# Substitutions in a minibinder against a Fur family regulator

The target is a Fur family transcriptional regulator from Lactobacillaceae.

Target sequence: MDKSPIAIAVKILKANGYKITRQRQSLLELLAQSGDRYLELTELDRLMRLQFPKMSHNTIYRNVKEFAALGIVEENQNENDGKTEVKLDCNEQHAHHHHFICNQCGKVQELKMCPLSFFSDQLPGAEITGHHFELYGICAECAKKVHA

Starting binder: MSFKERKKLLLERVDKALKEAGFDKEADSFIRVAKNYMEEEIEDEIEAYKMDGEKEVAEILKKLWEELR

Co-folded model of the target and the binder:
């Protein structure tokens, strides 16, 4: 029952405090329709805005970035034309992925440490089913340039 | 008032009202997710609480938003 890509994505979103709005549901459905193939971000934007004419480009791009940070979506840049592509790429891994994002160059680095033991001491008896965690800063390469 | 100002007031009032009603987790989740929202996302989020069967939370959110709309 929970093995469909959309069901997995919904579980991850809910575990991270997100409601399944009509906009989020439609975004997931459009991505799922492409199956294992990438969909151009501009085409996804166009399809979403047909359903939600008031939705801004920034809202669509922000949702895609949020889904990517949660491991629901994979972003790729097409080698042939440089266009950003996306696809649904969620696995049942309990949504414990964390990202560091460089404010200078945009590098995204996945952080694999899960800090749940740090917080479980503050929540005795609680069952933690997920979290959302992003760090922002300056990557090592950019920091060498700034502090050199 | 601009949407930015109305959203700031909404988040402040949601924090107070939901926590006073015992919905602390829902308050924190709404505020964290909604701080970067555009106006069309606010109404869709409130409807999602209703669709999930969280009627009291949805009613509080809707009342607060209608006061600021």
């Amino acid at each position: 029952m929970d093995k469909s890509p959309i069901a997995i994505a919904v579980k991850i979103l809910k575990a991270n405090g997100y409601k399944i709005t009509r906009q989020r549901q439609s975004l997931l459905e459009l991505l799922a329709q492409s199956g294992d193939r990438y969909l151009e971000l501009t085409e996804l934007d166009r399809l979403m805005r047909l359903q939600f004419p008031k939705m801004s480009h920034n809202t669509i791009y922000r949702n895609v970035k949020e889904f990517a940070a949660l491991g629901i979506v994979e972003e790729n840049q097409n080698e042939n034309d440089g266009k950003t592509e996306v696809k649904l790429d969620c696995n049942e891994q309990h949504a414990h992925h964390h990202h560091f994002i460089c404010n200078q160059c945009g590098k995204v680095q996945e952080l694999k440490m899960c800090p749940l033991s740090f917080f479980s001491d503050q929540l005795p008896g609680a069952e933690i089913t997920g979290h959302h965690f992003e760090l922002y800063g300056i990557c090592a390469e950019c920091a060498k340039k700034v502090h050199a | 008032m601009s949407f930015k100002e109305r959203k700031k007031l909404l988040l402040e009032r949601v924090d107070k009202a939901l926590k006073e009603a015992g919905f602390d987790k829902e308050a924190d989740s709404f505020i964290r997710v909604a701080k970067n929202y555009m106006e069309e996302e606010i109404e869709d989020e409130i409807e999602a609480y209703k669709m999930d069967g969280e009627k009291e939370v949805a009613e509080i959110l809707k009342k607060l938003w209608e006061e600021l709309r």

Every structure and binding effect described here is computed, and none is measured.

## Helix 2 and the following loop

What does R32L, in binder helix 2, do?

Prediction: The mutant scores below the starting design. Binder Arg32 hydrogen-bonds to the backbone of target Asn16. A leucine side chain cannot, which may be why no reliable pose emerges.

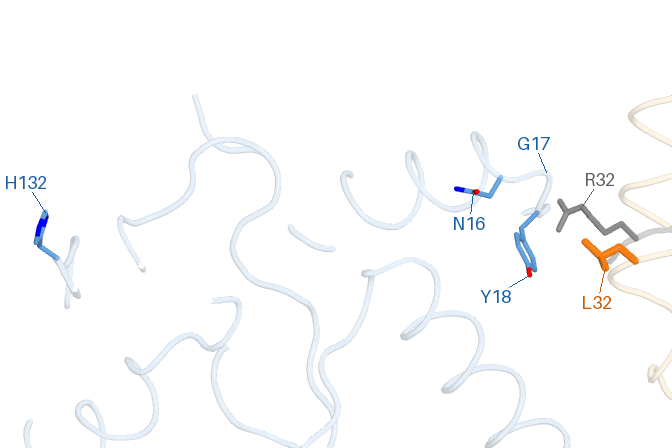
R32L near target Asn16, Gly17 and Tyr18, with the old side chain gray, the new one orange and target residues blue. The close-ups each come from a single predicted structure, whose polar contacts are dashed; the discussion ignores those that don't recur across predictions.

What about M38N in the loop, with A48Y in helix 3?

Prediction: It ranks far worse, with no dependable pose. Binder Met38 only grazes the target, while Ala48 nestles against target Lys19 and Thr21. A tyrosine ring may not fit there, though the two effects cannot be separated.

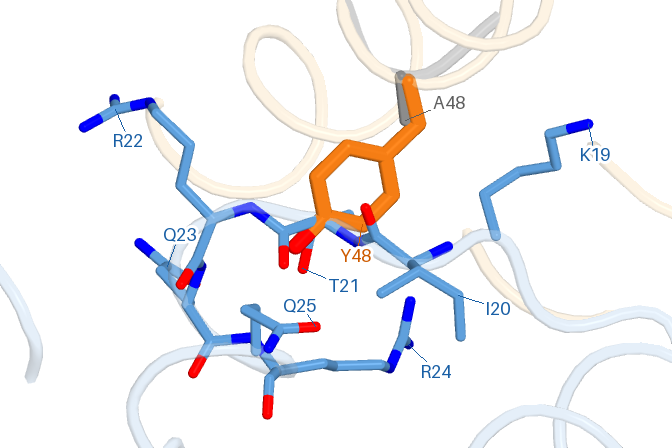
A48Y, overlaid on the earlier pose, near target Lys19 and Thr21.

How does Y37E in the loop fare with E41Y in helix 3?

Prediction: Modelled binding is much weaker, and placement uncertain. Binder Tyr37 hydrogen-bonds to target Arg24 and rests against Arg62, while binder Glu41 contacts target Thr59 and forms a salt bridge with Arg62. The ring and the acid apparently cannot trade places.

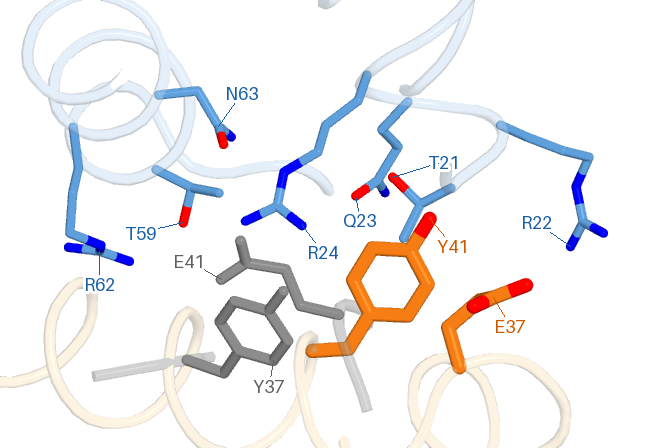
Y37E and E41Y near target Arg24, Thr59 and Arg62.

## Along helix 3

What follows from D44M in helix 3, with E54L in the next loop?

Prediction: The mutant scores far below the start and has no convincing pose. Binder Asp44 contacts target Thr21, bonds to the backbone of Arg22 and Gln23, and pairs with the charge of Arg22. Binder Glu54 pairs with target Lys19. Hydrophobic side chains can supply neither salt bridge, a likely cost.

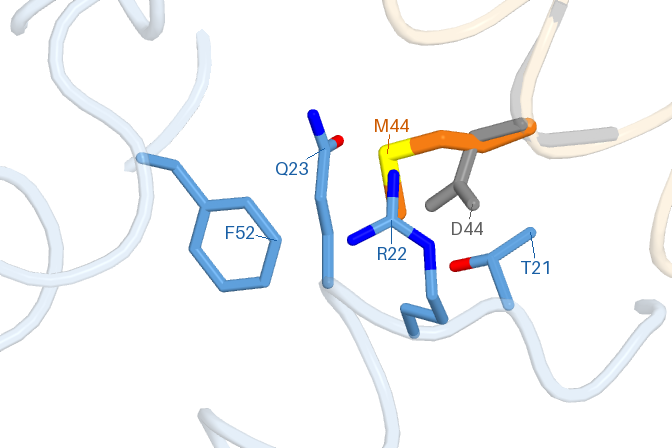
D44M, overlaid on the earlier pose, near target Thr21, Arg22 and Gln23.

What happens with E40S and E41Q, early in helix 3?

Prediction: Computed binding is greatly reduced, and the pose is unresolved. Binder Glu40 originally lies against target Met55. Glutamine keeps the size of binder Glu41 but lacks the charge that pairs with target Arg62. Lost charge may matter at either position.

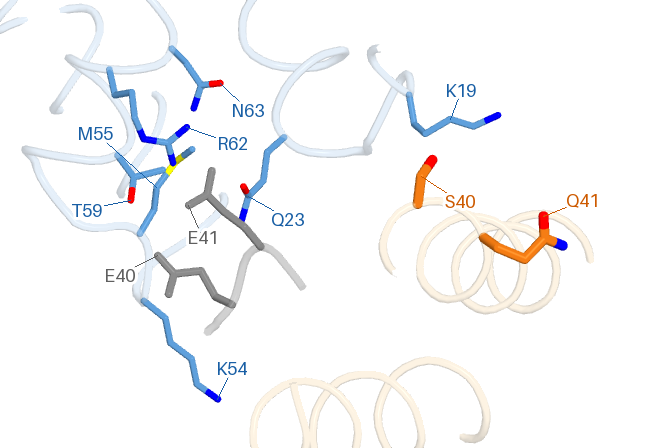
E40S and E41Q, overlaid on the earlier pose, near target Met55, Thr59 and Arg62.

And R32L combined with E45N in helix 3?

Prediction: It ranks far worse, without a trustworthy pose. Binder Glu45 leans on target Lys19 and forms a salt bridge with Arg24. Since R32L alone costs less, the shorter, neutral asparagine probably adds to the damage.

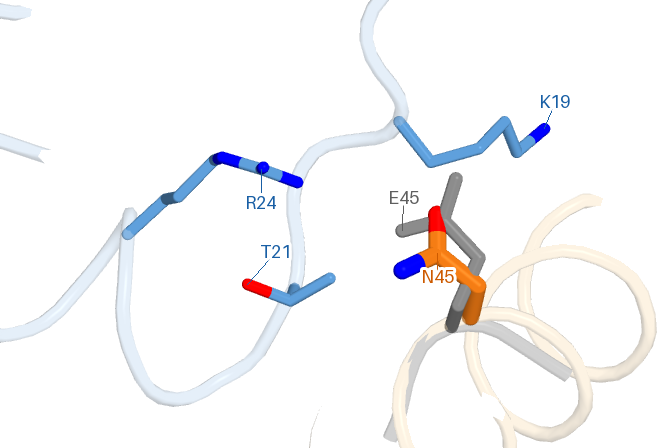
E45N near target Lys19, Thr21 and Arg24.

What does Y49E do, later in helix 3?

Prediction: The mutant underperforms in silico and cannot be placed reliably. Binder Tyr49 lies against target Lys19. Although glutamate complements lysine's charge, a broad ring may better suit its hydrocarbon stem.

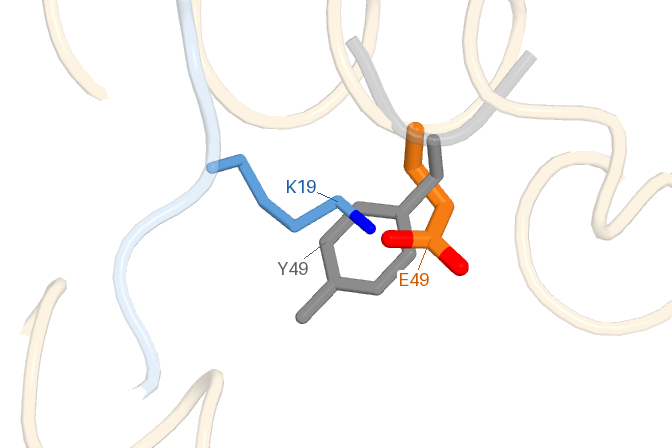
Y49E, overlaid on the earlier pose, beside target Lys19.

What if D44E lengthens a helix 3 acid by one carbon?

Prediction: Modelled binding is stronger, and this mutant becomes the current lead. Binder Glu44 keeps the salt bridge to target Arg22 and the packing against Thr21 and Arg22. It gives up the backbone hydrogen bonds but now packs against Gln23, so the extra reach may fit this patch better.

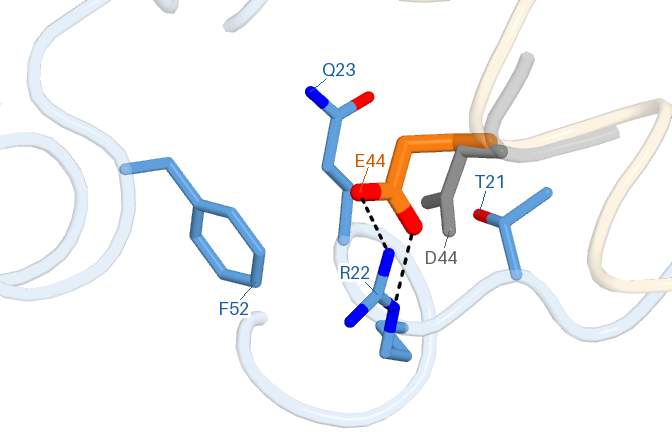
D44E near target Thr21, Arg22 and Gln23.

How does the current lead respond to E40S with E54D?

Prediction: The mutant ranks worse. In the current lead, binder Glu40 contacts target Lys54 and Met55 and hydrogen-bonds to Ser56 and Thr59. Serine bonds to target Gln23 instead, while binder Asp54 preserves the bridge to target Lys19. New contacts elsewhere, with target Arg62 and the Arg22 backbone, apparently fail to compensate for the shortened side chains.

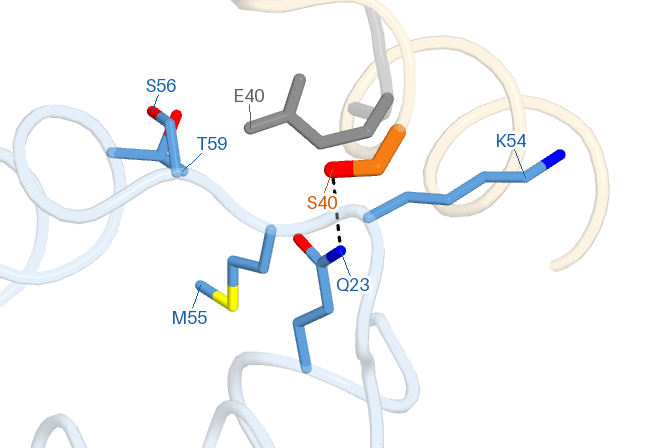
E40S near target Gln23, Lys54, Met55, Ser56 and Thr59.

What about E44K with E47D, both in helix 3?

Prediction: It scores far below the current lead, with no credible pose. Binder Glu47 has no lasting target contact, whereas Glu44 pairs with target Arg22. Repulsion between the new lysine and that arginine is the likelier cause, though it is not isolated here.

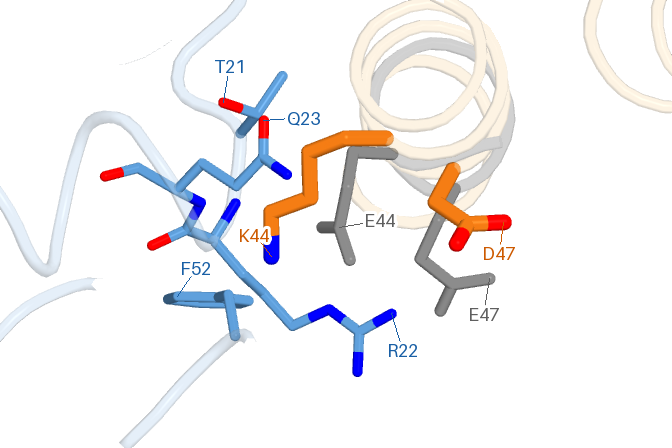
E44K and E47D, overlaid on the earlier pose, near target Thr21, Arg22 and Gln23.

## Helix 2 and the flanking loops

What comes of R32H in helix 2, with M38I in the loop?

Prediction: Expected binding is much weaker, and the pose uncertain. In the current lead, binder Arg32 only brushes target Asn16 and Gly17, and binder Met38 skims target Ser56, Thr59 and Arg62. Such light contacts do not explain so large a drop.

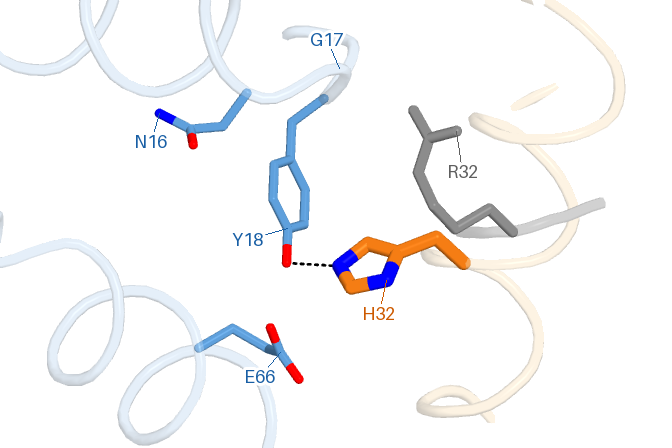
R32H near target Asn16, Gly17 and Tyr18.

And R32K paired with the loop substitution E54L?

Prediction: The mutant underperforms the current lead in silico. Binder Lys32 hydrogen-bonds to the backbone of target Asn16, but binder Leu54 hardly reaches target Lys19. Losing that salt bridge plausibly outweighs the new bond.

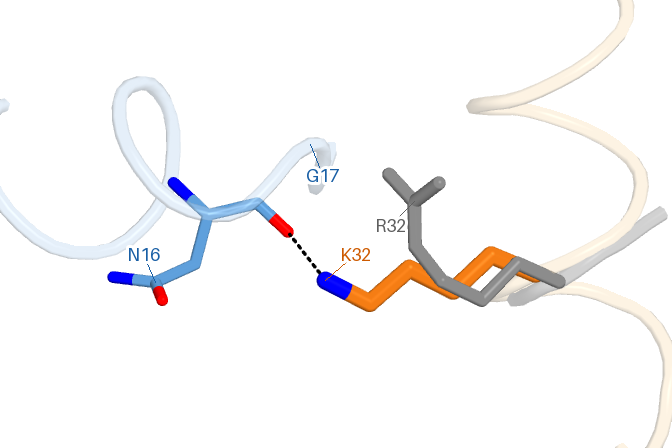
R32K near target Asn16 and Gly17.

What happens with M38D in the loop and E45D in helix 3?

Prediction: Computed binding is improved, and both substitutions join D44E in the current lead. Binder Asp38 hydrogen-bonds to target Thr59, which methionine only grazes, and binder Asp45 retains the contacts with target Lys19 and Arg24. Binder Asn36 gains packing against target Arg62, while binder Glu40 loses its firm contacts with target Met55, Ser56 and Thr59. The new hydrogen bond may help, but neither substitution can take sole credit.

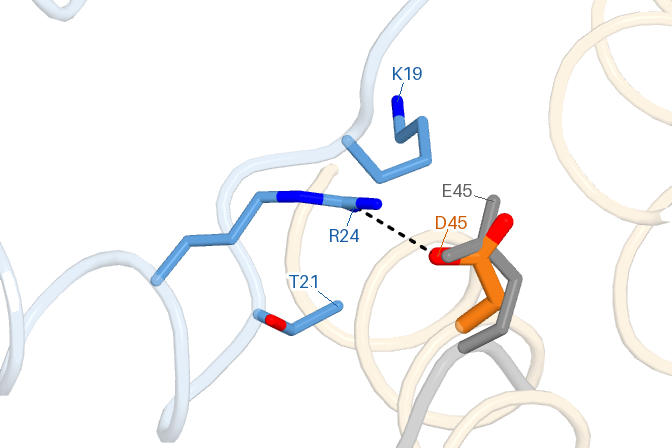
E45D near target Lys19, Thr21 and Arg24.

## The first turns of helix 3

How does L10F in helix 1 fare with E40S?

Prediction: It ranks far worse. Binder position 10 has no steady target contact either way, and serine lacks even the faint contacts of Glu40. The pose shifts, and binder Arg32 loses a backbone bond to target Asn16 present in the current lead. Local contacts do not reveal which substitution is responsible.

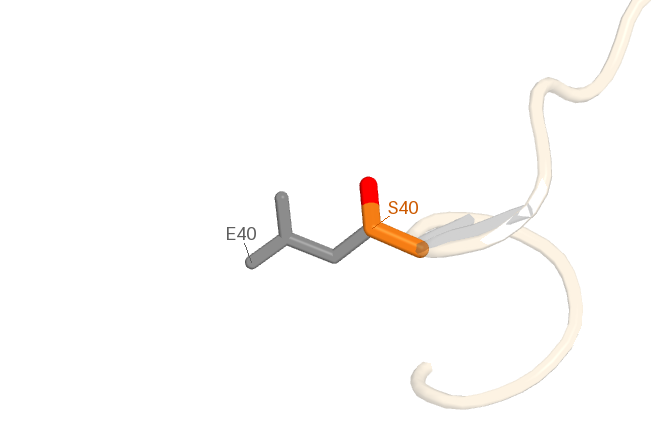
E40S, with the old binder overlaid on the new pose and no target residue close enough to draw.

What does E44Q, an amide in place of an acid, do?

Prediction: Modelled binding is greatly reduced, leaving no reliable pose. Glutamine is about the size of binder Glu44 but cannot form its salt bridge with target Arg22. This suggests that the charge itself matters.

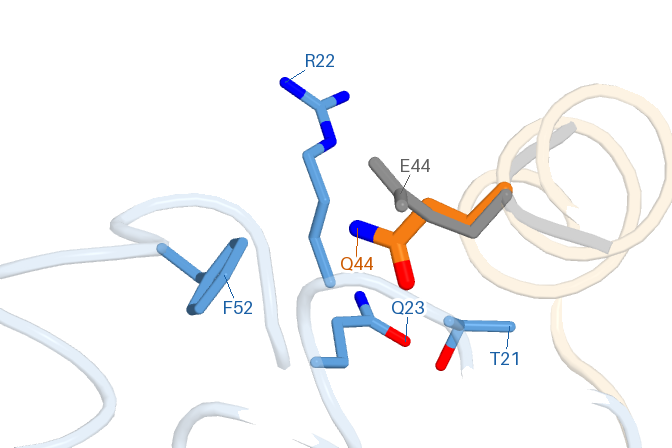
E44Q, overlaid on the earlier pose, near target Thr21, Arg22 and Gln23.

And E44D, which restores the original acid?

Prediction: The mutant scores below the current lead. Binder Asp44 still contacts target Thr21 and bridges to Arg22, but no longer packs against Arg22 or Gln23. Binder Asp52 gains packing against target Lys19, apparently too little to replace glutamate's reach.

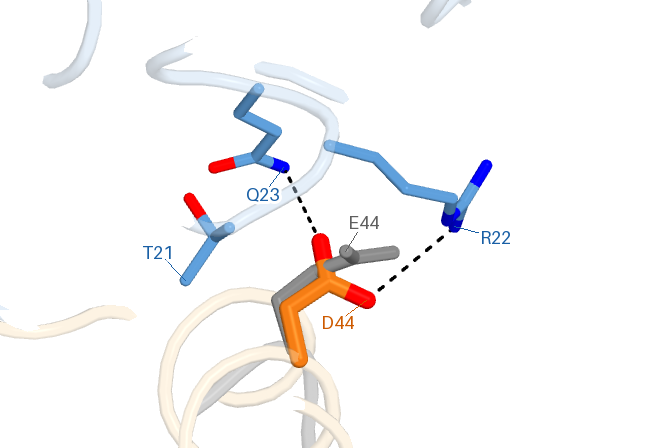
E44D near target Thr21, Arg22 and Gln23.

What about E43Y in helix 3, with K55T in helix 4?

Prediction: It outperforms the current lead in silico, and both substitutions are kept. Neither position touches the target consistently before or after, so the contacts leave this gain unexplained.

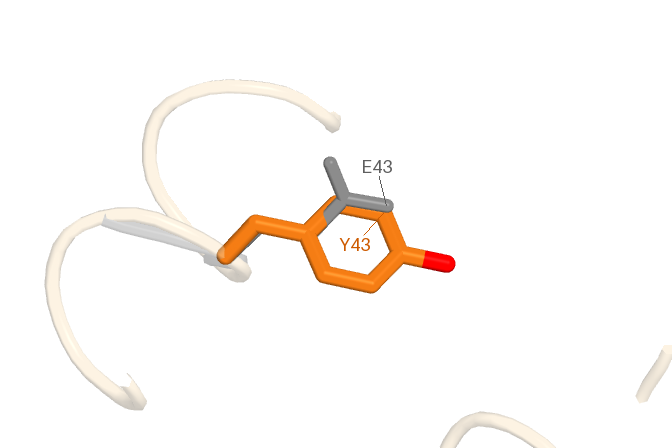
E43Y, with no target residue close enough to draw.

What does the charge reversal E40R do?

Prediction: Expected binding is much weaker. Binder Glu40 rests against target Lys54, whereas arginine hydrogen-bonds to target Gln77 in a shifted pose. Binder Glu41 loses its packing against target Thr59, and binder Glu44 its packing and backbone bond with target Arg22. A long, positive side chain may be unwelcome beside the target's lysine.

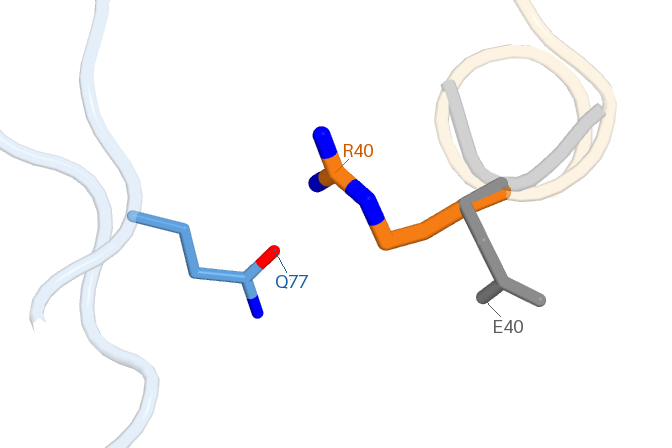
E40R near target Gln77, with the old binder overlaid on the new pose.

## The whole interface

The best design carries M38D, E43Y, D44E, E45D and K55T. It ranks far better than the start, and its interface is predicted with confidence.

Final binder: MSFKERKKLLLERVDKALKEAGFDKEADSFIRVAKNYDEEEIYEDIEAYKMDGETEVAEILKKLWEELR

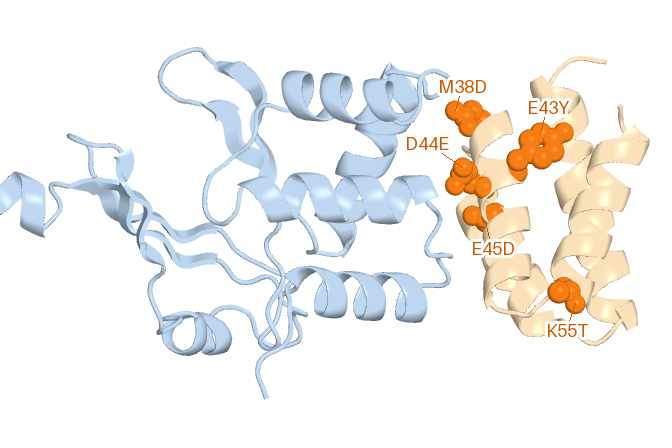
The final complex, with the target pale blue, the binder pale orange and side chains that differ from the start as orange spheres.

The predictions favor an acidic binder face against this target's basic residues. The clearest preference is for glutamate at binder position 44, facing target Arg22, where both charge and length appear to count. Evidence from combined substitutions also supports acids at binder positions 41, 45 and 54, facing target Arg62, Arg24 and Lys19 respectively. Binder Asp52 bridges to that lysine too, but is untested.

Around these charges, the predictions favor keeping the binder's small Ala48, its aromatic Tyr49, Glu40 beside target Lys54, and the hydrogen-bonding Arg32, Tyr37 and Asp38. They argue against a neutral or positive residue at 44, arginine at 40, leucine at 32 and glutamate at 49, and, less directly, against serine at 40 or a bulky ring at 48.